# Nanobody design against an ASCH domain-containing protein

The nanobody covers a surface of short helices and loops on an ASCH domain-containing protein, where hydrophobic side chains mix with charged ones. Structures and outcomes here all come from prediction, with no laboratory measurement behind them.

Target: MEKDVLTLHLAEPWYSMIVSAEKMEEYREIKPHWIKRLTTNCEVPYDVAAETHYGEVLYRPYTQVLFVKGYPKGNKPSVEKKIVDITIGKPKKGLCPKEFLNKEYFIIKFK

Starting nanobody: DVQLQASGGGSVQAGGSLRLSCVASQNIERFRQLGWYRQVPGSQRERVALIFFEYPFYAGSVEGRFTISRDNAKNSIYLQMNNLKPEDSAVYYCRAFYRDSYWGQGTQVTVSS

Structure prediction before any mutation:
Amino acid sequence: MEKDVLTLHLAEPWYSMIVSAEKMEEYREIKPHWIKRLTTNCEVPYDVAAETHYGEVLYRPYTQVLFVKGYPKGNKPSVEKKIVDITIGKPKKGLCPKEFLNKEYFIIKFK
Amino acid sequence: DVQLQASGGGSVQAGGSLRLSCVASQNIERFRQLGWYRQVPGSQRERVALIFFEYPFYAGSVEGRFTISRDNAKNSIYLQMNNLKPEDSAVYYCRAFYRDSYWGQGTQVTVSS
């Protein structure tokens, strides 16, 4: 069983809400950094047959997400969760800053 | 159902330019991915350029020489190809993706040395 870990940094209150299981999804902007990090759609050569099997977006096969509190200097608390889905959609009220609402983001869903 | 009509191919000498066009039968604003692909006989079709949402991405072999663009008002996708090389010779296909993939019929590009 291969483990493929996506490491994400985030601040309070979102980190603590993930630890408490109040928050079971995390959001990232649909911008070149995250498109390259979360998907293979920009890679060349490109397998059209694989695209047909996975639909619109070909997500990288991450199995876990490691959430690290704050941005890295020294030892920081972290929590690892199992990824259940990566998709595109609108963030949920109460689980993101209010300015995220009404825009589409990558959504990393975990348990 | 969306139909794509590709055009603009032809023969050109190395160093030349071509502009490919792809006209959709429906509004293209809803497509999250728009792209140009090419195929040489006996090889797999490869992606040359992609617009993912609003961001363009290119194969390394064409970066700096090719530019993908869209014109929503004209329901059109373009590929501006500059400084063409013989290895760019292929059939070029446009693609639009939203839940299903829609392909143009292809347009031949031939670059002579």

Numbering is sequential along each chain and follows no antibody scheme. Each trial changes the reference, the best nanobody so far.

Initially, the binder's CDR2 aromatics lie against the stretch from target Ile30 to Cys42, while its CDR1 and CDR3 reach target Glu56.

## 1. Positions 55 and 95

Leucine in place of Tyr55, with asparagine in place of Arg95, is predicted to be unfavorable for binding. The tyrosine rests on target Lys31, Pro32 and Ile35, and the arginine forms a salt bridge with target Glu51. The variant has no reliable placement, so either loss could be responsible.

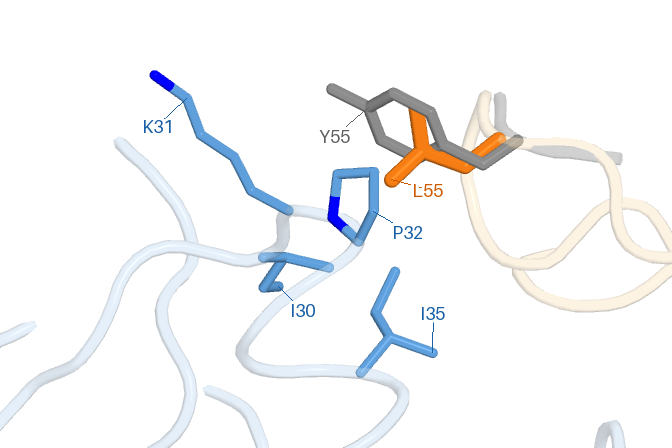
Leucine (orange, new) in place of Tyr55 (gray, old), with target Ile30, Lys31, Pro32 and Ile35 in blue. Each close-up shows one of several predicted models, with close polar atoms joined by dashes; some don't hold up in repeat predictions, and the text doesn't count them.

## 2. Positions 97 and 98

With alanine in place of Phe97 and arginine in place of Tyr98, the variant wins on predicted affinity. Alanine gives up the ring's packing on target Gly55 and Glu56. Arginine grazes both, as well as target Glu104, where tyrosine only brushed Glu56. Positive charge may suit this acidic area, though the changes are not tested separately. Both carry forward.

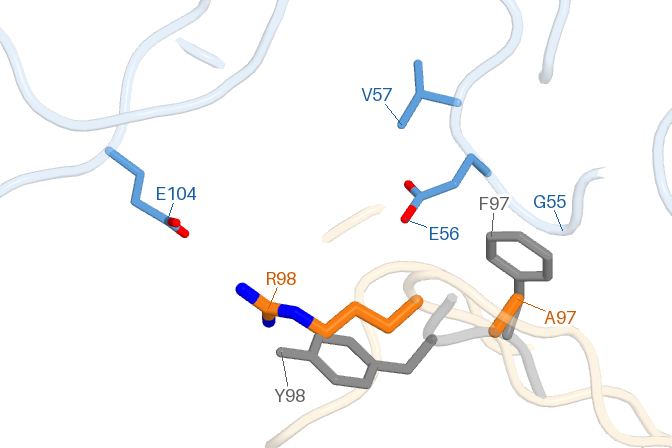
Alanine and arginine in place of Phe97 and Tyr98, near target Gly55, Glu56 and Glu104.

## 3. Position 101

Alanine in place of Ser101 is expected to make the binder associate more readily, and joins the reference. Serine skims target Glu51, Thr52 and Gly55, while alanine holds no consistent contact in this model. Binder Arg32 also loses its salt bridge to target Glu104. The contacts do not explain the gain.

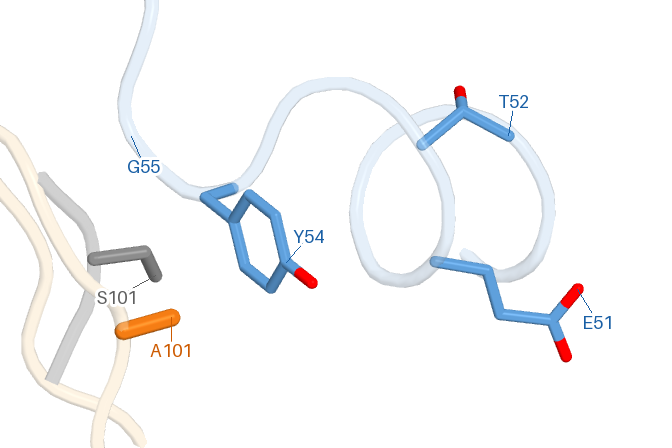
Alanine in place of Ser101, near target Glu51, Thr52 and Gly55.

## 4. Positions 55 and 59

With phenylalanine in place of Tyr55 and tyrosine in place of Ala59, predicted binding is better. Phenylalanine keeps the packing on target Lys31, Pro32 and Ile35. Where alanine had no lasting contact, tyrosine lies against target Cys42 and Val44 and hydrogen-bonds to the Cys42 backbone. Framework Tyr37, Arg45 and Arg47 gain packing on target Glu51, Val48 and Pro45, respectively. The broader footprint plausibly helps, and both changes stay.

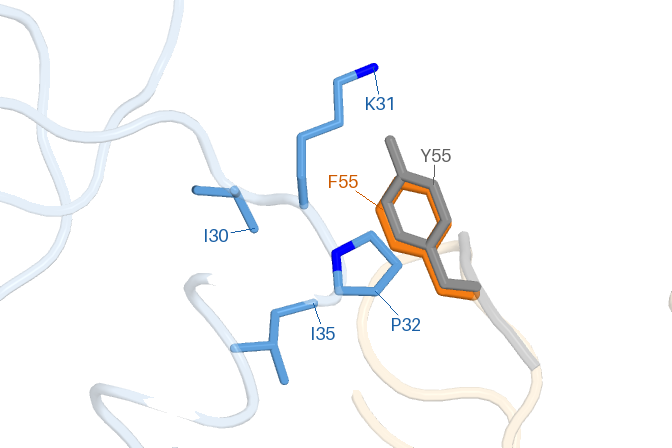
Phenylalanine in place of Tyr55, beside target Lys31, Pro32 and Ile35.

## 5. Positions 33 and 55

Glutamate in place of both Gln33 and Phe55 puts predicted binding far below the reference. Glu33 hydrogen-bonds to target His53, where glutamine made only glancing contacts, and Glu55 adds a salt bridge to target Lys31. However, binder Tyr37 loses target Val48 and Glu51. Placing a charge against the nonpolar Pro32 and Ile35 of the target may also be costly.

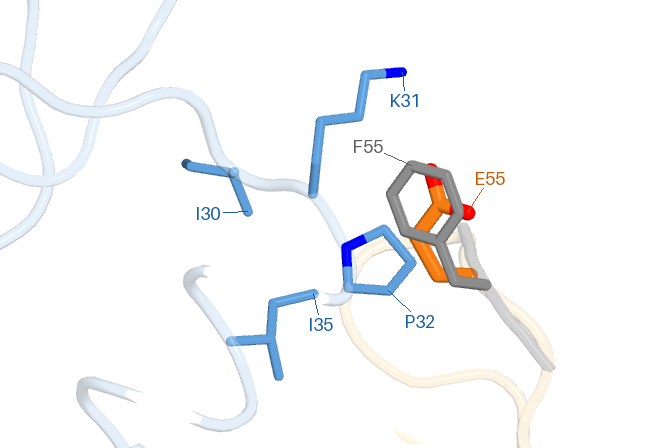
Glutamate in place of Phe55, beside target Lys31, Pro32 and Ile35.

## 6. Positions 55 and 99

Tyrosine in place of Phe55, with asparagine in place of Arg99, strongly disfavors modelled binding. The ring loses target Ile35, while asparagine, like arginine, only skirts target Gly55 and Glu56. The binder shifts, and its Tyr37 leaves target Val48 and Glu51. Either the added hydroxyl or the lost charge could contribute.

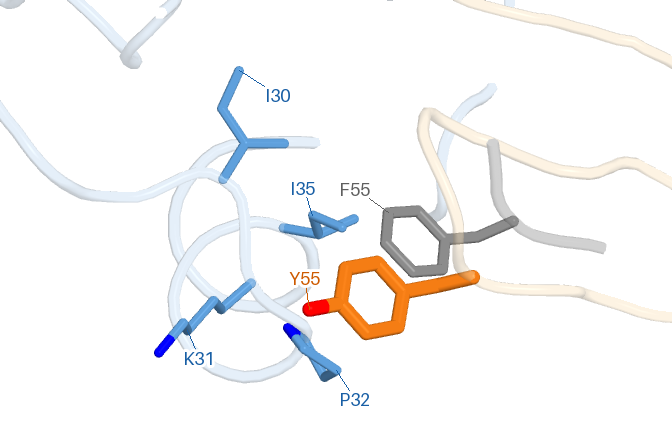
Tyrosine in place of Phe55, near target Lys31, Pro32 and Ile35.

## 7. Positions 59 and 97

Alanine in place of Tyr59, with phenylalanine in place of Ala97, is computed to be unfavorable for binding. Alanine still touches target Val44 but loses the packing and hydrogen bond at Cys42. Phenylalanine gains packing on target Glu51, Gly55 and Glu56, while framework contacts with target Pro45 and Val48 drop away. The new packing apparently fails to compensate.

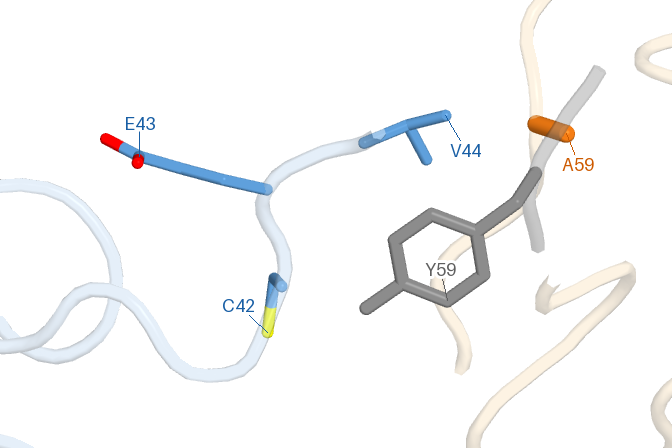
Alanine in place of Tyr59, near target Cys42 and Val44.

## 8. Position 33

Asparagine in place of Gln33 loses heavily on predicted affinity. The shorter amide trades light contacts for a hydrogen bond to the backbone of target Glu56, and binder Arg32 gains salt bridges. But the binder moves, and framework contacts with target Pro45 and Val48 are lost, which may outweigh the new bonds.

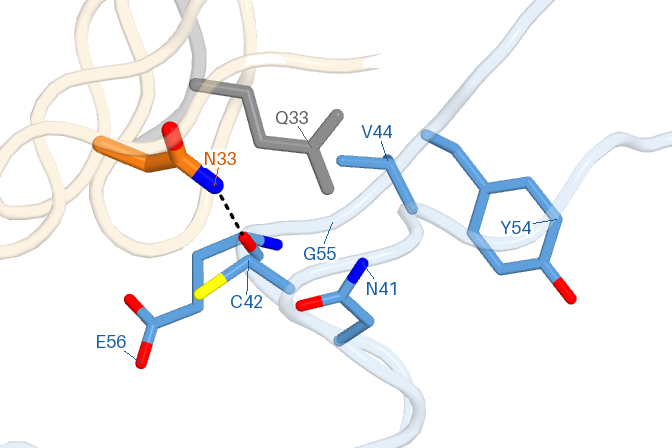
Asparagine in place of Gln33, near target Asn41, Gly55 and Glu56.

## 9. Position 55

With leucine in place of Phe55, the binder is expected to associate far less readily. No dependable pose emerges. Since this change stands alone, it suggests that hydrophobicity is not enough: target Lys31, Pro32 and Ile35 seem to need the ring's broad, flat face.

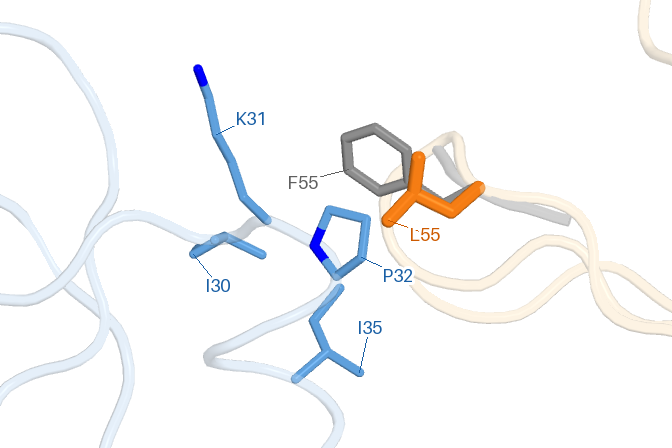
Leucine in place of Phe55, with target Lys31, Pro32 and Ile35.

## 10. Positions 55 and 59

With tyrosine in place of Phe55 and arginine in place of Tyr59, predicted binding is poorer. The ring at 55 keeps all its partners, but arginine finds no stable contact to replace tyrosine's hold on target Cys42 and Val44. That loss is the more visible explanation, though it is not isolated.

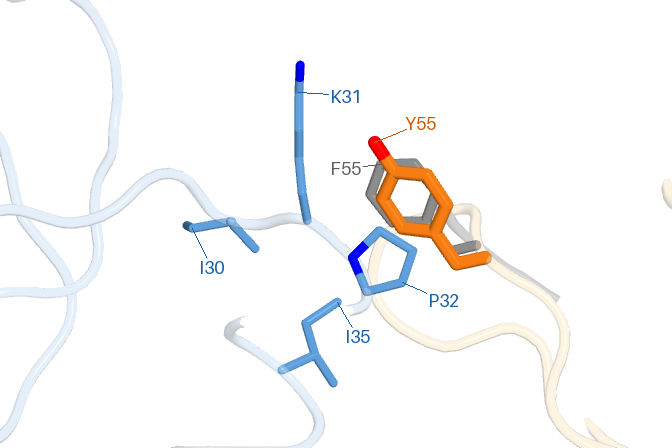
Tyrosine in place of Phe55, beside target Lys31, Pro32 and Ile35.

## 11. Position 33

Threonine in place of Gln33 falls far below the reference in predicted binding. The short, branched side chain makes no persistent contact, the binder shifts, and its Tyr37 loses target Val48 and Glu51. Glutamine may help preserve the binder's orientation, although its faint contacts do not show how.

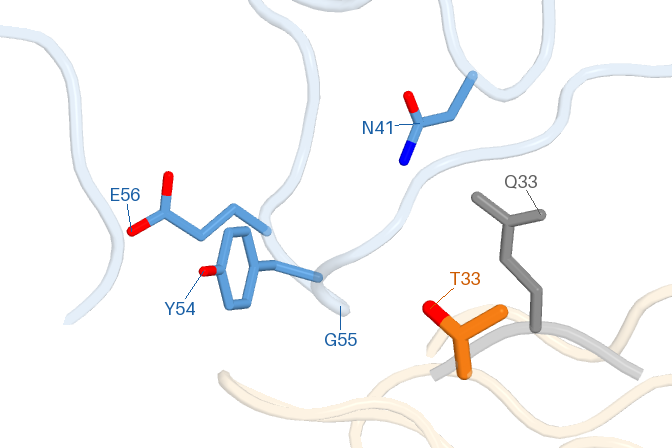
Threonine in place of Gln33, near target Asn41, Tyr54, Gly55 and Glu56.

## 12. Positions 52 and 53

Alanine in place of Phe52, with threonine in place of Phe53, strongly disfavors computed binding. Together the rings cover target Ile30, Ile35, Asn41, Cys42, Val57 and Ile88. The variant has no credible pose, probably because small side chains cannot fill this largely hydrophobic patch.

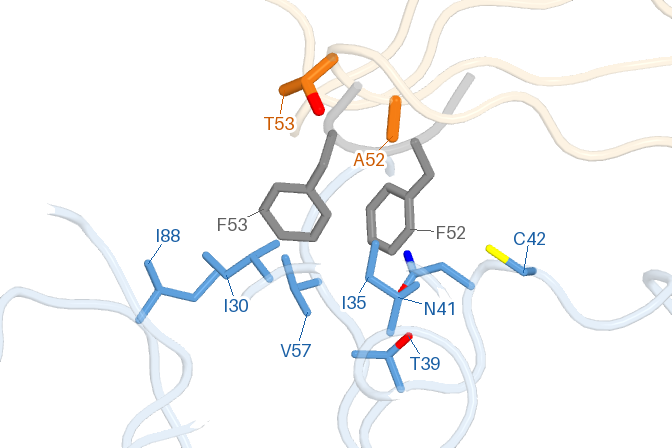
Alanine and threonine in place of Phe52 and Phe53, laid onto the reference pose near target Ile30, Ile35, Val57 and Ile88.

## 13. Positions 50 and 57

Isoleucine in place of Leu50, with leucine in place of Phe57, is predicted to be highly unfavorable for binding. Both original residues press on target Cys42, and the ring also meets target Lys36. The variant cannot be placed with confidence. Both replacements are hydrophobic, so shape probably matters at one or both positions.

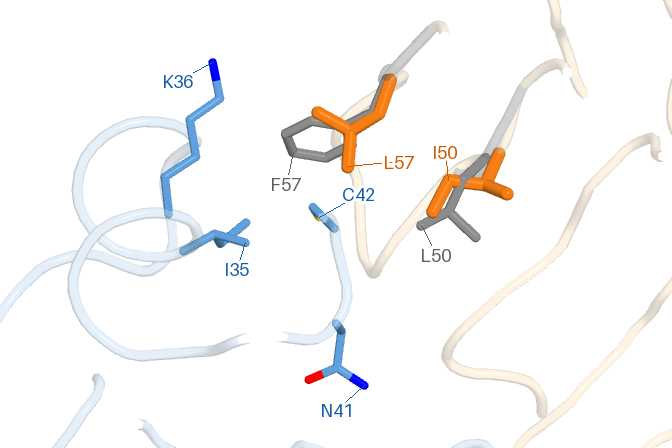
Isoleucine and leucine in place of Leu50 and Phe57, laid onto the reference pose near target Lys36 and Cys42.

## 14. Positions 53 and 59

With lysine in place of Phe53 and threonine in place of Tyr59, the variant loses by a wide margin on predicted affinity. Lysine keeps target Ile30 but gives up Ile35, Val57 and Ile88. Threonine grazes target Val44 and loses Cys42, as do binder Leu50 and Phe52. Thinner hydrophobic packing is the likely cost.

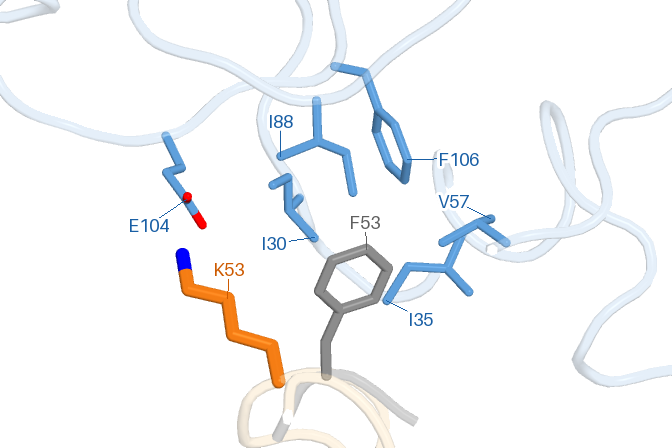
Lysine in place of Phe53, near target Ile30, Ile35, Val57 and Ile88.

## 15. Positions 55 and 95

Glycine in place of Phe55, with leucine in place of Arg95, is expected to make association much weaker. No trustworthy pose results. Glycine leaves no side chain to cover target Pro32 and Ile35, and leucine cannot reproduce arginine's hydrogen bond to the backbone of target Glu51.

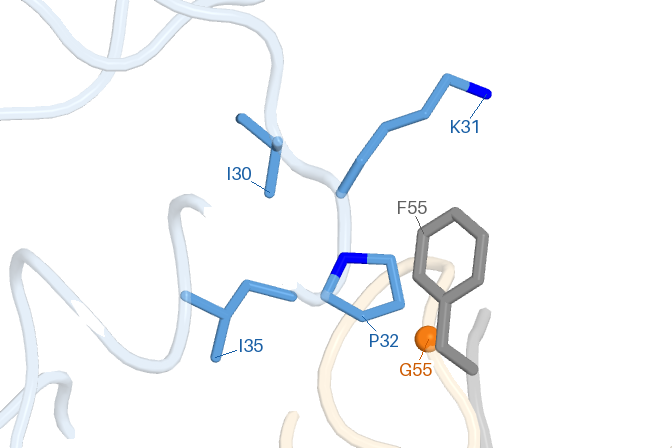
Glycine in place of Phe55, with target Lys31, Pro32 and Ile35.

## 16. Positions 55 and 99

With tyrosine in place of Phe55 and lysine in place of Arg99, predicted binding is much poorer. Lysine preserves the charge and light contact with target Gly55 and Glu56. Yet, as in trial 6, the ring loses target Ile35 and the binder shifts. Charge loss alone cannot explain both results, leaving the hydroxyl or arginine's particular shape as candidates.

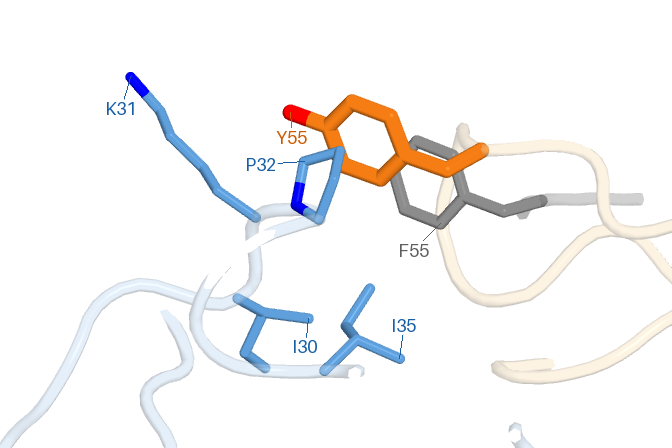
Tyrosine in place of Phe55, with target Ile30, Lys31, Pro32 and Ile35.

## 17. Position 50

Arginine in place of Leu50 puts modelled binding far below the reference. It exchanges packing on target Cys42 for a hydrogen bond to the target's Asn41 backbone and a salt bridge with its Glu51. Binder Arg95, Ala101 and Trp103 lose packing on target Glu51, Thr52 and Val48, respectively, suggesting that the long, charged side chain disturbs the surrounding fit.

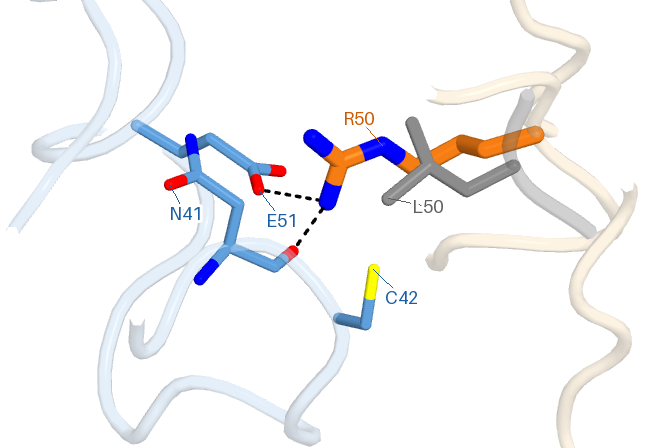
Arginine in place of Leu50, near target Asn41, Cys42 and Glu51.

## The resulting design

The best design comes from trial 4 and carries Phe55, Tyr59, Ala97, Arg98 and Ala101. Its predicted binding is far better than that of the starting nanobody, with moderate confidence in the interface.

Final nanobody: DVQLQASGGGSVQAGGSLRLSCVASQNIERFRQLGWYRQVPGSQRERVALIFFEFPFYYGSVEGRFTISRDNAKNSIYLQMNNLKPEDSAVYYCRAARRDAYWGQGTQVTVSS

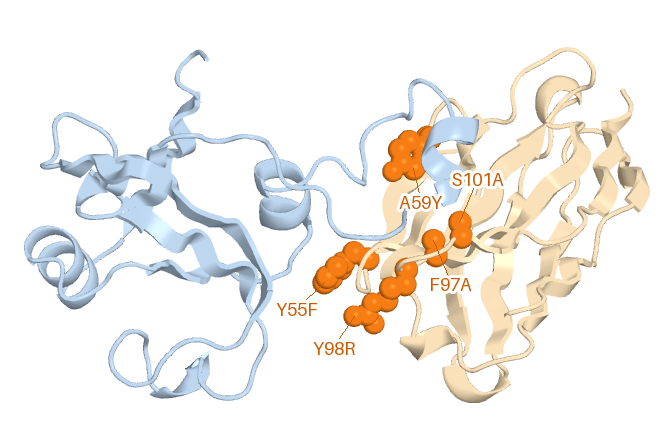
The final complex, with the target pale blue, the binder pale orange and the changed side chains as orange spheres.

## What this target wants

The predictions favor an aromatic CDR2. Binder Phe52 and Phe53 cover the hydrophobic patch around target Ile35 and Val57, Phe55 sits on target Pro32, and Phe57 and Tyr59 meet target Cys42, alongside Leu50.

Around the target's Val48 and Glu51, they favor keeping the contacts of binder Tyr37, Arg45, Arg47, Arg95 and Trp103. In CDR3, the preferred combination has small residues at 97 and 101 and arginine at 98 and 99. In the final model, binder Arg98 makes backbone hydrogen bonds with target Gly55 and Glu56, and Ala101 rests on target Thr52.

The predictions argue against shortening binder Gln33, replacing the CDR2 rings with aliphatic or charged side chains, and putting arginine at position 50. New salt bridges and hydrogen bonds repeatedly fail to improve predicted binding when existing packing is lost.